# Shaping a minibinder for the surface of YoeB

The target is YoeB, a putative mRNA interferase from Bacteroidales, and the site in question poses a mixed chemical problem. Hydrophobic side chains on a helix lie among lysine, arginine and glutamate residues, beside a strand with exposed backbone groups. A binder has to cover the greasy surface without leaving the neighbouring polar groups short of partners or water.

Every structure and outcome described here is computed, and none rests on a binding measurement.

Target sequence: MIYELEYTPEAEKDVKYLRKSGEKAAIVKLRKLLIELTEHPFTGTGHPKMLSGDRVGQWSRRITEKHRLVYLIDEKRMIVTIISASSHYGDK

Starting minibinder, 63 residues: MMTQEEFYDRSMRRFRRANAEFLRAVRAGSSKGEINRRFDDAERAFRVLEPLMRMGAAAFDAQ

Predicted structure:
């Protein structure tokens, strides 16, 4: 493990909700993404993408077609902060 | 007594093994009951691993 994870309160709520939903495919992918982020936060599955506009400095990955993982990478402290793991309103 | 790093490594291996068994059951078209059991095994293993990835004020309370 190279990076440590931190969760915002919203991310904590999102992950708890996702686990309660019983969506196994989403849970399986989330586990994989979290591990990747601790080992190599800039690369991996789920189409890593830097965000722009109001979210400059943030990253996203696809958990499923309708769920996105949003996070920040702090290379100096070796911390990845999970911002949200929520539904993307089914638009994409 | 096991170091935290050794405990993390063991917990990661246990999760990866359980997850591989789950994925193999899905790929093999196993019964729904078997797939669900393997999913639950992997989830239990991940619930041990996850707090270790969250080293900070809240990391240990998930145990």
């Amino acid at each position: 493990m190279i990076y440590e994870l931190e969760y915002t309160p919203e991310a904590e709520k999102d992950v708890k909700y996702l686990r309660k939903s019983g969506e196994k495919a989403a849970i399986v992918k989330l586990r994989k993404l979290l591990i990747e982020l601790t080992e190599h936060p800039f690369t991996g599955t789920g189409h890593p993408k830097m965000l722009s506009g109001d979210r400059v400095g943030q990253w996203s990955r696809r958990i499923t077609e309708k769920h996105r993982l949003v996070y920040l990478i702090d290379e100096k402290r070796m911390i990845v902060t999970i911002i949200s793991a929520s539904s993307h309103y089914g638009d994409k | 007594m096991m170091t935290q790093e050794e405990f993390y490594d063991r917990s990661m291996r246990r999760f990866r093994r359980a997850n591989a068994e789950f994925l193999r059951a899905v790929r093999a078209g196993s019964s729904k009951g078997e797939i669900n059991r393997r999913f639950d095994d992997a989830e239990r293993a991940f619930r041990v691993l996850e707090p270790l990835m969250r080293m900070g004020a809240a990391a240990f309370d998930a145990q």

The binder meets the target with two helices and the loop that follows the second. Each candidate is made from, and compared with, the best design so far, called the working design.

## 1. Arg54Ile

Bearing the Arg54Ile substitution, the binder is predicted to bind the target more strongly. Arg54, in the binder's loop, rests against target Tyr7 and forms a salt bridge with target Glu12. Isoleucine gives up the bridge but keeps the contact with the ring, and binder Glu50 now packs against that ring too. Better packing around target Tyr7 may outweigh the ion pair, since salt bridges exposed to water are often worth little. Ile54 enters the working design.

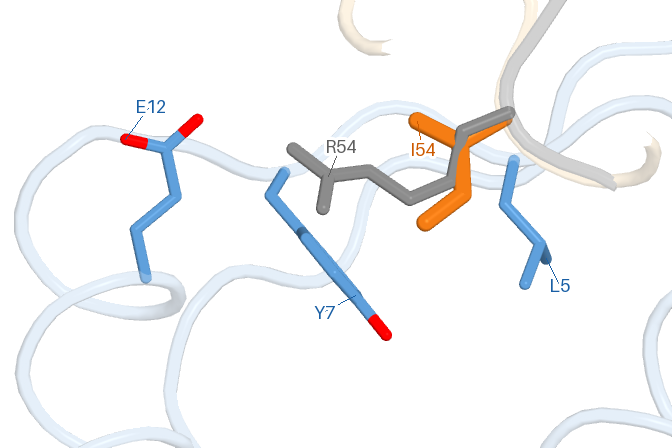
Arg54Ile near target Leu5, Tyr7 and Glu12, with the old side chain in gray, the new one in orange and target residues in blue. Here and below, any dashes link polar atoms that lie close in one sampled model; the discussion ignores those that don't recur across predictions.

## 2. Glu50Tyr

Once Glu50Tyr is introduced, the binder is expected to bind far more loosely. Glu50, on the binder's second helix, hydrogen-bonds to target Tyr7, packs against it and pairs with target Arg19. With tyrosine there, the binder has no reliable placement on the target. A bulky, neutral ring probably cannot stand in for a carboxylate between these polar partners. Glu50 stays.

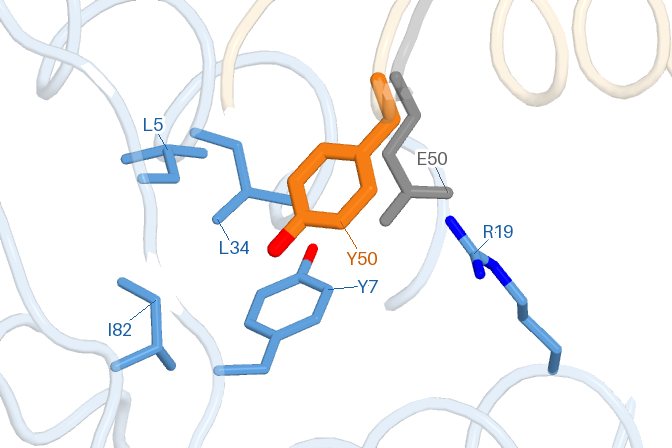
Glu50Tyr laid onto the earlier design's pose, with target Leu5, Tyr7, Arg19, Leu34 and Ile82.

## 3. Phe22Tyr

Taken alone, Phe22Tyr gives tighter predicted binding than the working design. Phe22, on the binder's first helix, lies against target Val28. Tyrosine preserves that contact and also reaches target Lys24. Elsewhere, binder Asn36 gains a hydrogen bond to the same lysine, binder Glu43 packs against target Arg31, and binder Arg47 is no longer close to the like charge of target Arg19. A ring with a polar tip plausibly suits this border between hydrophobic and charged surface. Tyr22 is carried forward.

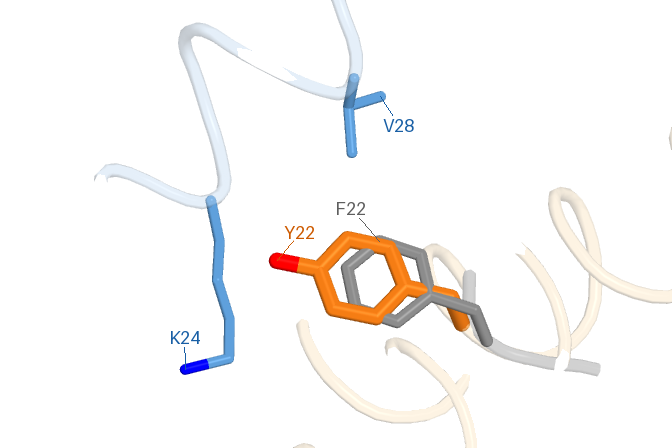
Phe22Tyr beside target Lys24 and Val28.

## 4. Tyr8Ile + Met53Ile

Bearing Tyr8Ile + Met53Ile, the binder is predicted to bind less strongly. Tyr8, on the binder's first helix, touches target Met1, whereas Ile8 finds no lasting partner. Met53, at the end of the binder's second helix, nestles among target Met1, Leu5, Ile35 and Thr38. Ile53 retains a backbone hydrogen bond to target Leu5 but loses the packing with Leu5 and Ile35. Binder Arg47 also returns to the vicinity of target Arg19. Either substitution could be responsible, and neither is kept.

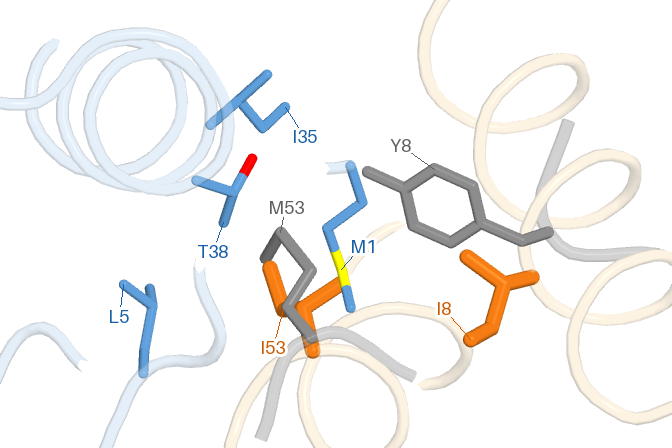
Tyr8Ile + Met53Ile with target Met1, Leu5, Ile35 and Thr38.

## 5. Met53Lys

Once Met53Lys is made, modelled binding becomes far looser, and the binder's position on the target is uncertain. Lysine is long and flexible like methionine, but it ends in a charge. The likely difficulty is the cost of stripping water from that charge beside target Leu5 and Ile35, whose side chains offer nothing in return. The working design keeps Met53.

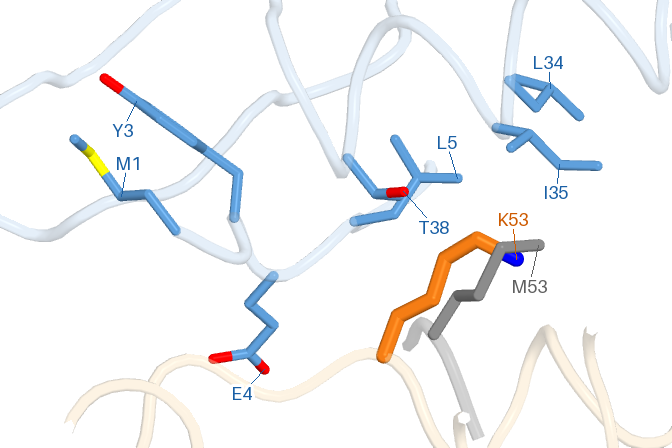
Met53Lys among target residues including Met1, Leu5, Leu34, Ile35 and Thr38.

## 6. Met53Tyr

On its own, the Met53Tyr variant is expected to bind far less tightly than the working design. Binder Tyr53 keeps the backbone hydrogen bond to target Leu5 and still packs against Leu5 and Thr38, but it loses target Met1 and Ile35. Those losses need not explain so large a drop. A broad, rigid ring may simply fit poorly where an aliphatic chain can settle. The substitution is set aside.

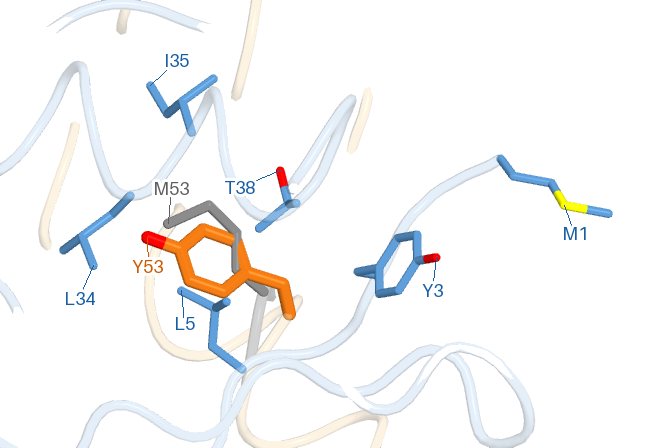
Met53Tyr with target Met1, Tyr3, Leu5, Leu34, Ile35 and Thr38.

## 7. Glu50Arg

Bearing Glu50Arg, the binder is computed to bind far less strongly. No dependable bound arrangement emerges, so the explanation has to be inferred from the old contacts. The substitution removes the carboxylate that hydrogen-bonds to target Tyr7 and would put a positive charge near target Arg19. Together with the tyrosine result, this suggests a preference for a smaller, acidic side chain. Glu50 is retained.

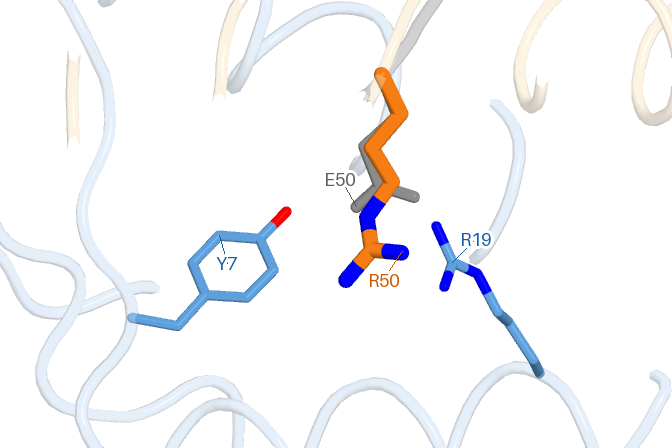
Glu50Arg laid onto the earlier design's pose, beside target Tyr7 and Arg19.

## 8. Met53Leu + Asp61Lys

Once Met53Leu + Asp61Lys is in place, the binder is predicted to bind about as before. Binder position 61, on the third helix, makes no persistent target contact with either charge. Binder Leu53 holds the backbone hydrogen bond to target Leu5 and packs against Leu5 and Thr38, while losing target Met1 and Ile35.

Tyrosine has the same partners at this position and fares much worse, which suggests that side-chain shape matters more than the identity of the neighbours touched. A compensating effect from Lys61 cannot be excluded. Neither substitution is carried forward.

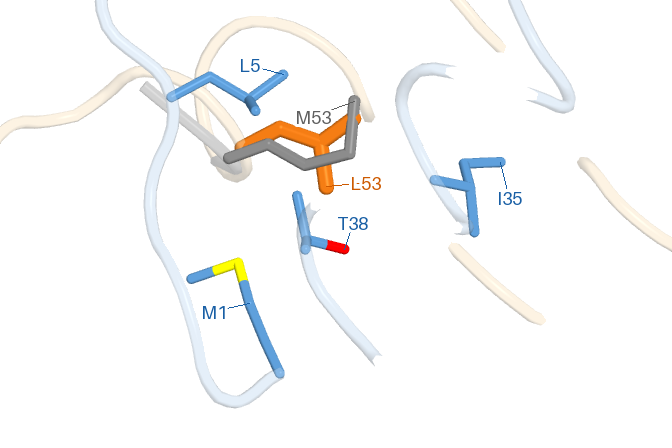
Met53Leu with target Met1, Leu5, Ile35 and Thr38.

## 9. Phe39Gln

Taken alone, Phe39Gln leaves predicted binding far weaker than that of the working design. Phe39, on the binder's second helix, covers target Lys24, Ile27 and Val28, and with glutamine the complex cannot be modelled with confidence. A polar amide is probably a poor cover for this patch, where even lysine can offer a hydrocarbon stem to pack against. Phe39 stays.

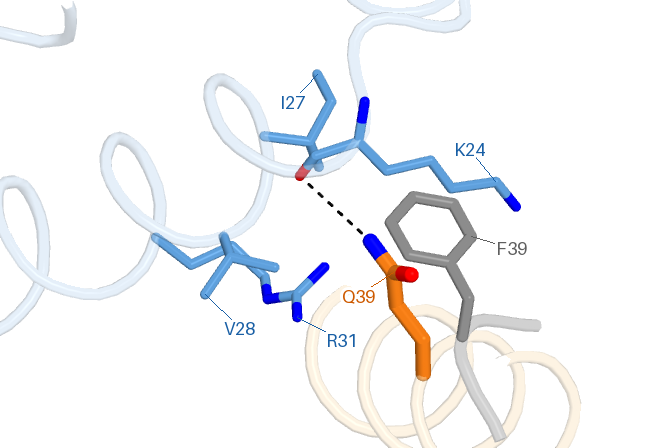
Phe39Gln facing target Lys24, Ile27, Val28 and Arg31.

## 10. Phe46Ser

Bearing Phe46Ser, the binder is expected to bind far less strongly. Binder Phe46 sits two helical turns beyond Phe39 and presses against target Arg31 and Ile35. The serine variant has no well-defined bound position. Exchanging a large ring for a small polar group would presumably leave a hollow in the middle of the interface. The working design is unchanged.

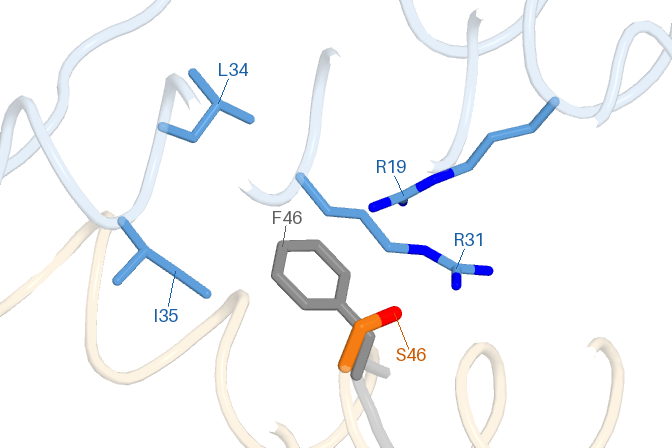
Phe46Ser facing target Arg19, Arg31, Leu34 and Ile35.

## 11. Asn36Ser + Phe46Ile

Once Asn36Ser + Phe46Ile is introduced, computed binding is far looser, with no trustworthy placement of the binder. Both positions lie on its second helix. Serine may be too short to reproduce the hydrogen bond from Asn36 to target Lys24. Isoleucine is hydrophobic, but it lacks the reach and flat face that Phe46 presents to target Arg31 and Ile35. The two effects cannot be separated, and both substitutions are dropped.

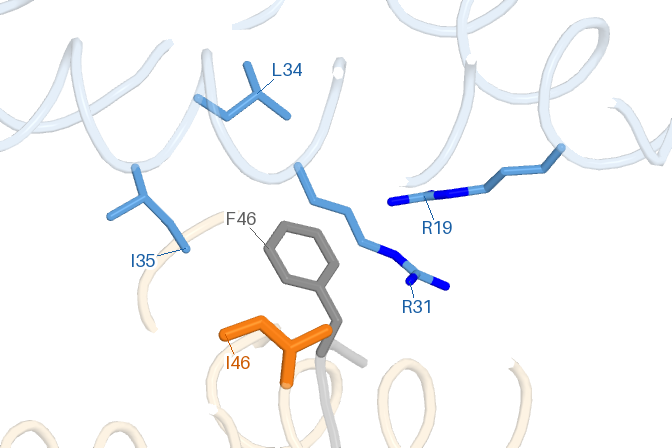
Phe46Ile laid onto the earlier design's pose, with target Arg19, Arg31, Leu34 and Ile35.

## 12. Phe15Tyr + Ile54Arg

Taken as a pair, Phe15Tyr + Ile54Arg gives tighter predicted binding than the working design. On the binder's first helix, Tyr15 lies against target Arg31 and Ile35 just as phenylalanine does. In the loop, Ile54 by now only grazes target Leu5, and restoring arginine recovers the packing with target Tyr7 and the salt bridge to target Glu12. Binder Met53 gains contact with target Leu34, while binder Glu43 stops packing against target Arg31 and binder Glu50 loses its bridge to target Arg19.

These contacts do not settle where the gain comes from, especially as removing Arg54 is favorable in the first candidate. Both substitutions enter the working design.

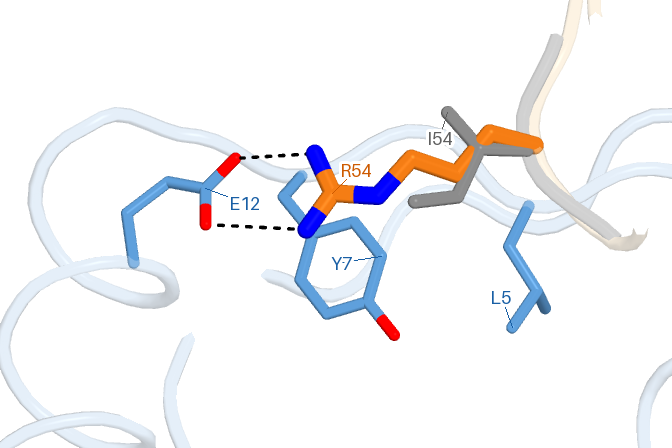
Ile54Arg near target Leu5, Tyr7 and Glu12.

## 13. Asn19Phe + Phe39Leu

Bearing Asn19Phe + Phe39Leu, the binder is predicted to bind far less strongly, and how it would sit on the target is unclear. Asn19, on the binder's first helix, only brushes target Val28 and Arg31, but light contact does not guarantee room for a ring. Leucine at binder position 39 may also cover target Lys24, Ile27 and Val28 less fully than phenylalanine. Crowding, lost coverage or both could be at work, and neither substitution is kept.

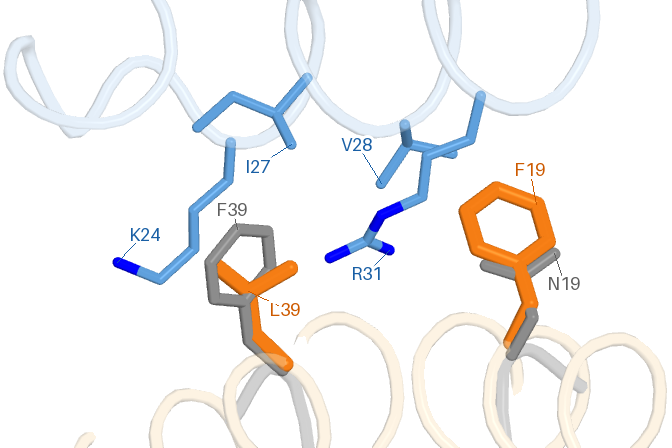
Asn19Phe + Phe39Leu laid onto the earlier design's pose, with target Lys24, Ile27, Val28 and Arg31.

## 14. Ala42Leu + Arg54Tyr

Once Ala42Leu + Arg54Tyr is made, the binder is expected to bind far more loosely, and no convincing complex emerges. Ala42, on the binder's second helix, makes glancing contact with target Arg31, which a leucine might crowd. Tyrosine in the binder's loop cannot form the salt bridge to target Glu12 and may fit awkwardly beside target Tyr7. Neither substitution is examined alone, so the cause remains open. Both are discarded.

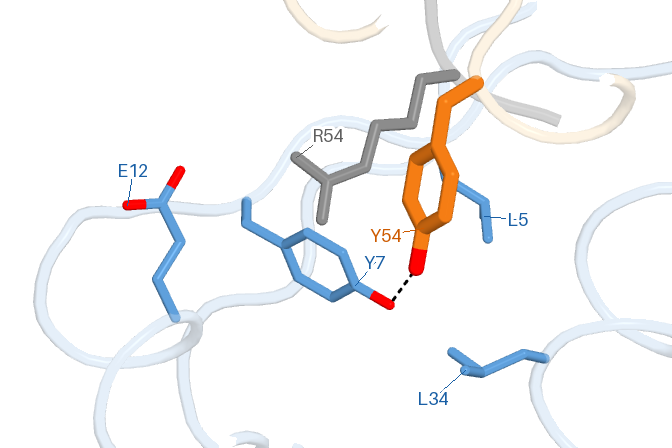
Arg54Tyr with target Leu5, Tyr7, Glu12 and Leu34.

## 15. Arg54Met

Taken alone, the Arg54Met variant is predicted to bind about as tightly as the working design. Methionine loses the bridge to target Glu12 but lies against target Leu5 and Tyr7. Binder Glu50 regains its bridge to target Arg19 and binder Met55 touches target Glu6, while binder Met53 loses target Leu34. The gains and losses appear to balance, suggesting again that packing can replace the ion pair here. Arg54 stays in the working design.

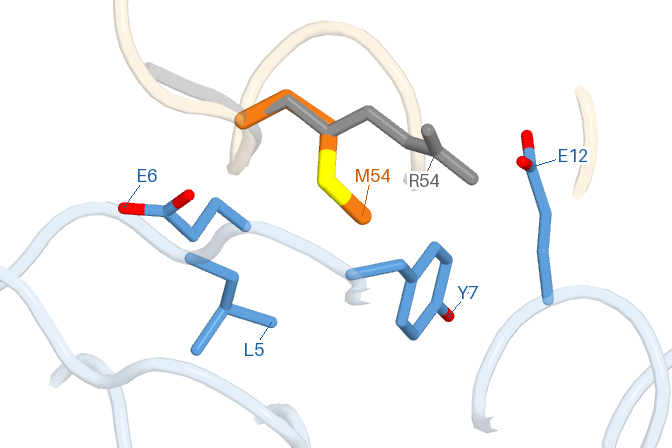
Arg54Met beside target Leu5, Glu6, Tyr7 and Glu12.

## 16. Met55Asp

Bearing Met55Asp, the binder has essentially unchanged predicted affinity. Met55, in the binder's loop, makes a backbone hydrogen bond with target Leu5 and rests on target Ile79, whereas aspartate holds no steady contact. Binder Leu49 picks up target Ile35, and binder Met53 loses target Leu34. The contacts of Met55 may be worth little, or the new packing may offset their loss. Met55 is retained.

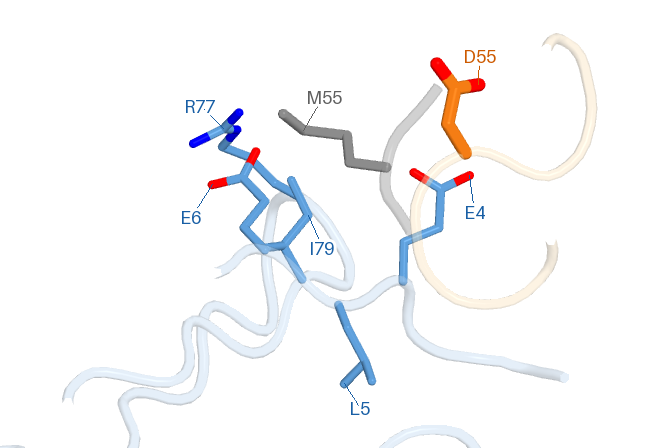
Met55Asp near target Glu4, Leu5, Glu6, Arg77 and Ile79.

## 17. Asn19Arg + Arg54Gln

Once Asn19Arg + Arg54Gln is introduced, modelled binding is far looser and the binder cannot be placed reliably. Arginine at binder position 19 would bring bulk and positive charge close to target Arg31. Glutamine at binder position 54 offers neither a charge for target Glu12 nor much hydrophobic surface for target Tyr7. Either could plausibly account for the loss, and neither is carried forward.

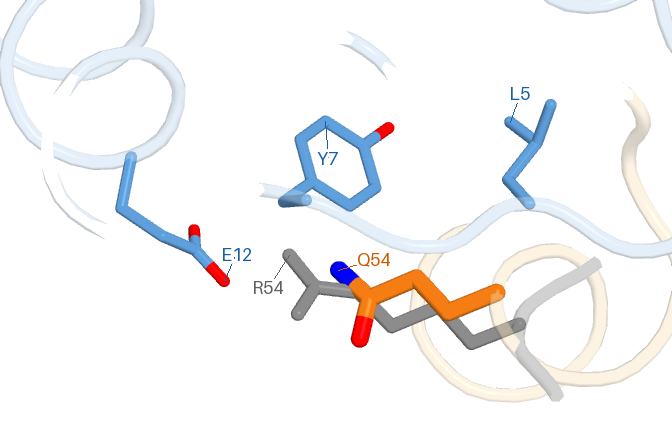
Arg54Gln laid onto the earlier design's pose, with target Leu5, Tyr7 and Glu12.

## What this target wants from a binder

The best design overall is candidate 12: MMTQEEFYDRSMRRYRRANAEYLRAVRAGSSKGEINRRFDDAERAFRVLEPLMRMGAAAFDAQ

Because position 54 returns to arginine, this design differs from the start only by Phe15Tyr + Phe22Tyr, yet it is predicted to bind far more strongly.

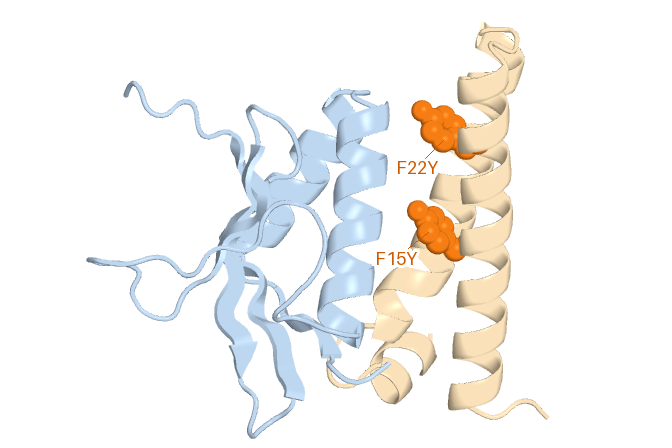
The final complex, with the target in pale blue, the binder in pale orange and the side chains changed by Phe15Tyr + Phe22Tyr as orange spheres.

The predictions favor an aromatic cover for the target helix running from Lys24 to Ile35. Binder Phe39 and Phe46 appear central to it, with tyrosines at binder positions 15 and 22, where hydrophobic surface meets target Arg31 and Lys24. Of the two tyrosines, only Tyr22 is supported by a single substitution. At binder position 53, whose backbone pairs with target Leu5, they favor an adaptable aliphatic side chain: methionine, or apparently leucine.

Around this core, the modelled interface relies on complementary polar groups. Binder Glu50 hydrogen-bonds to target Tyr7 and tolerates neither replacement tried. Binder Glu43 pairs with target Arg19 and Arg31, and binder Arg16 with target Glu39, although neither position is varied. The binder's loop is more permissive, accepting arginine, isoleucine or methionine at 54 and methionine or aspartate at 55.

The predictions argue against trading the binder's rings at 39 or 46 for smaller polar side chains, placing lysine or tyrosine at 53, or exchanging the acid at 50 for a bulky neutral or positive residue. Larger residues at 19 and 42, aliphatic ones at 39 and 46, isoleucine at 8 and 53, serine at 36, and tyrosine or glutamine at 54 also call for caution, though that evidence comes only from paired substitutions.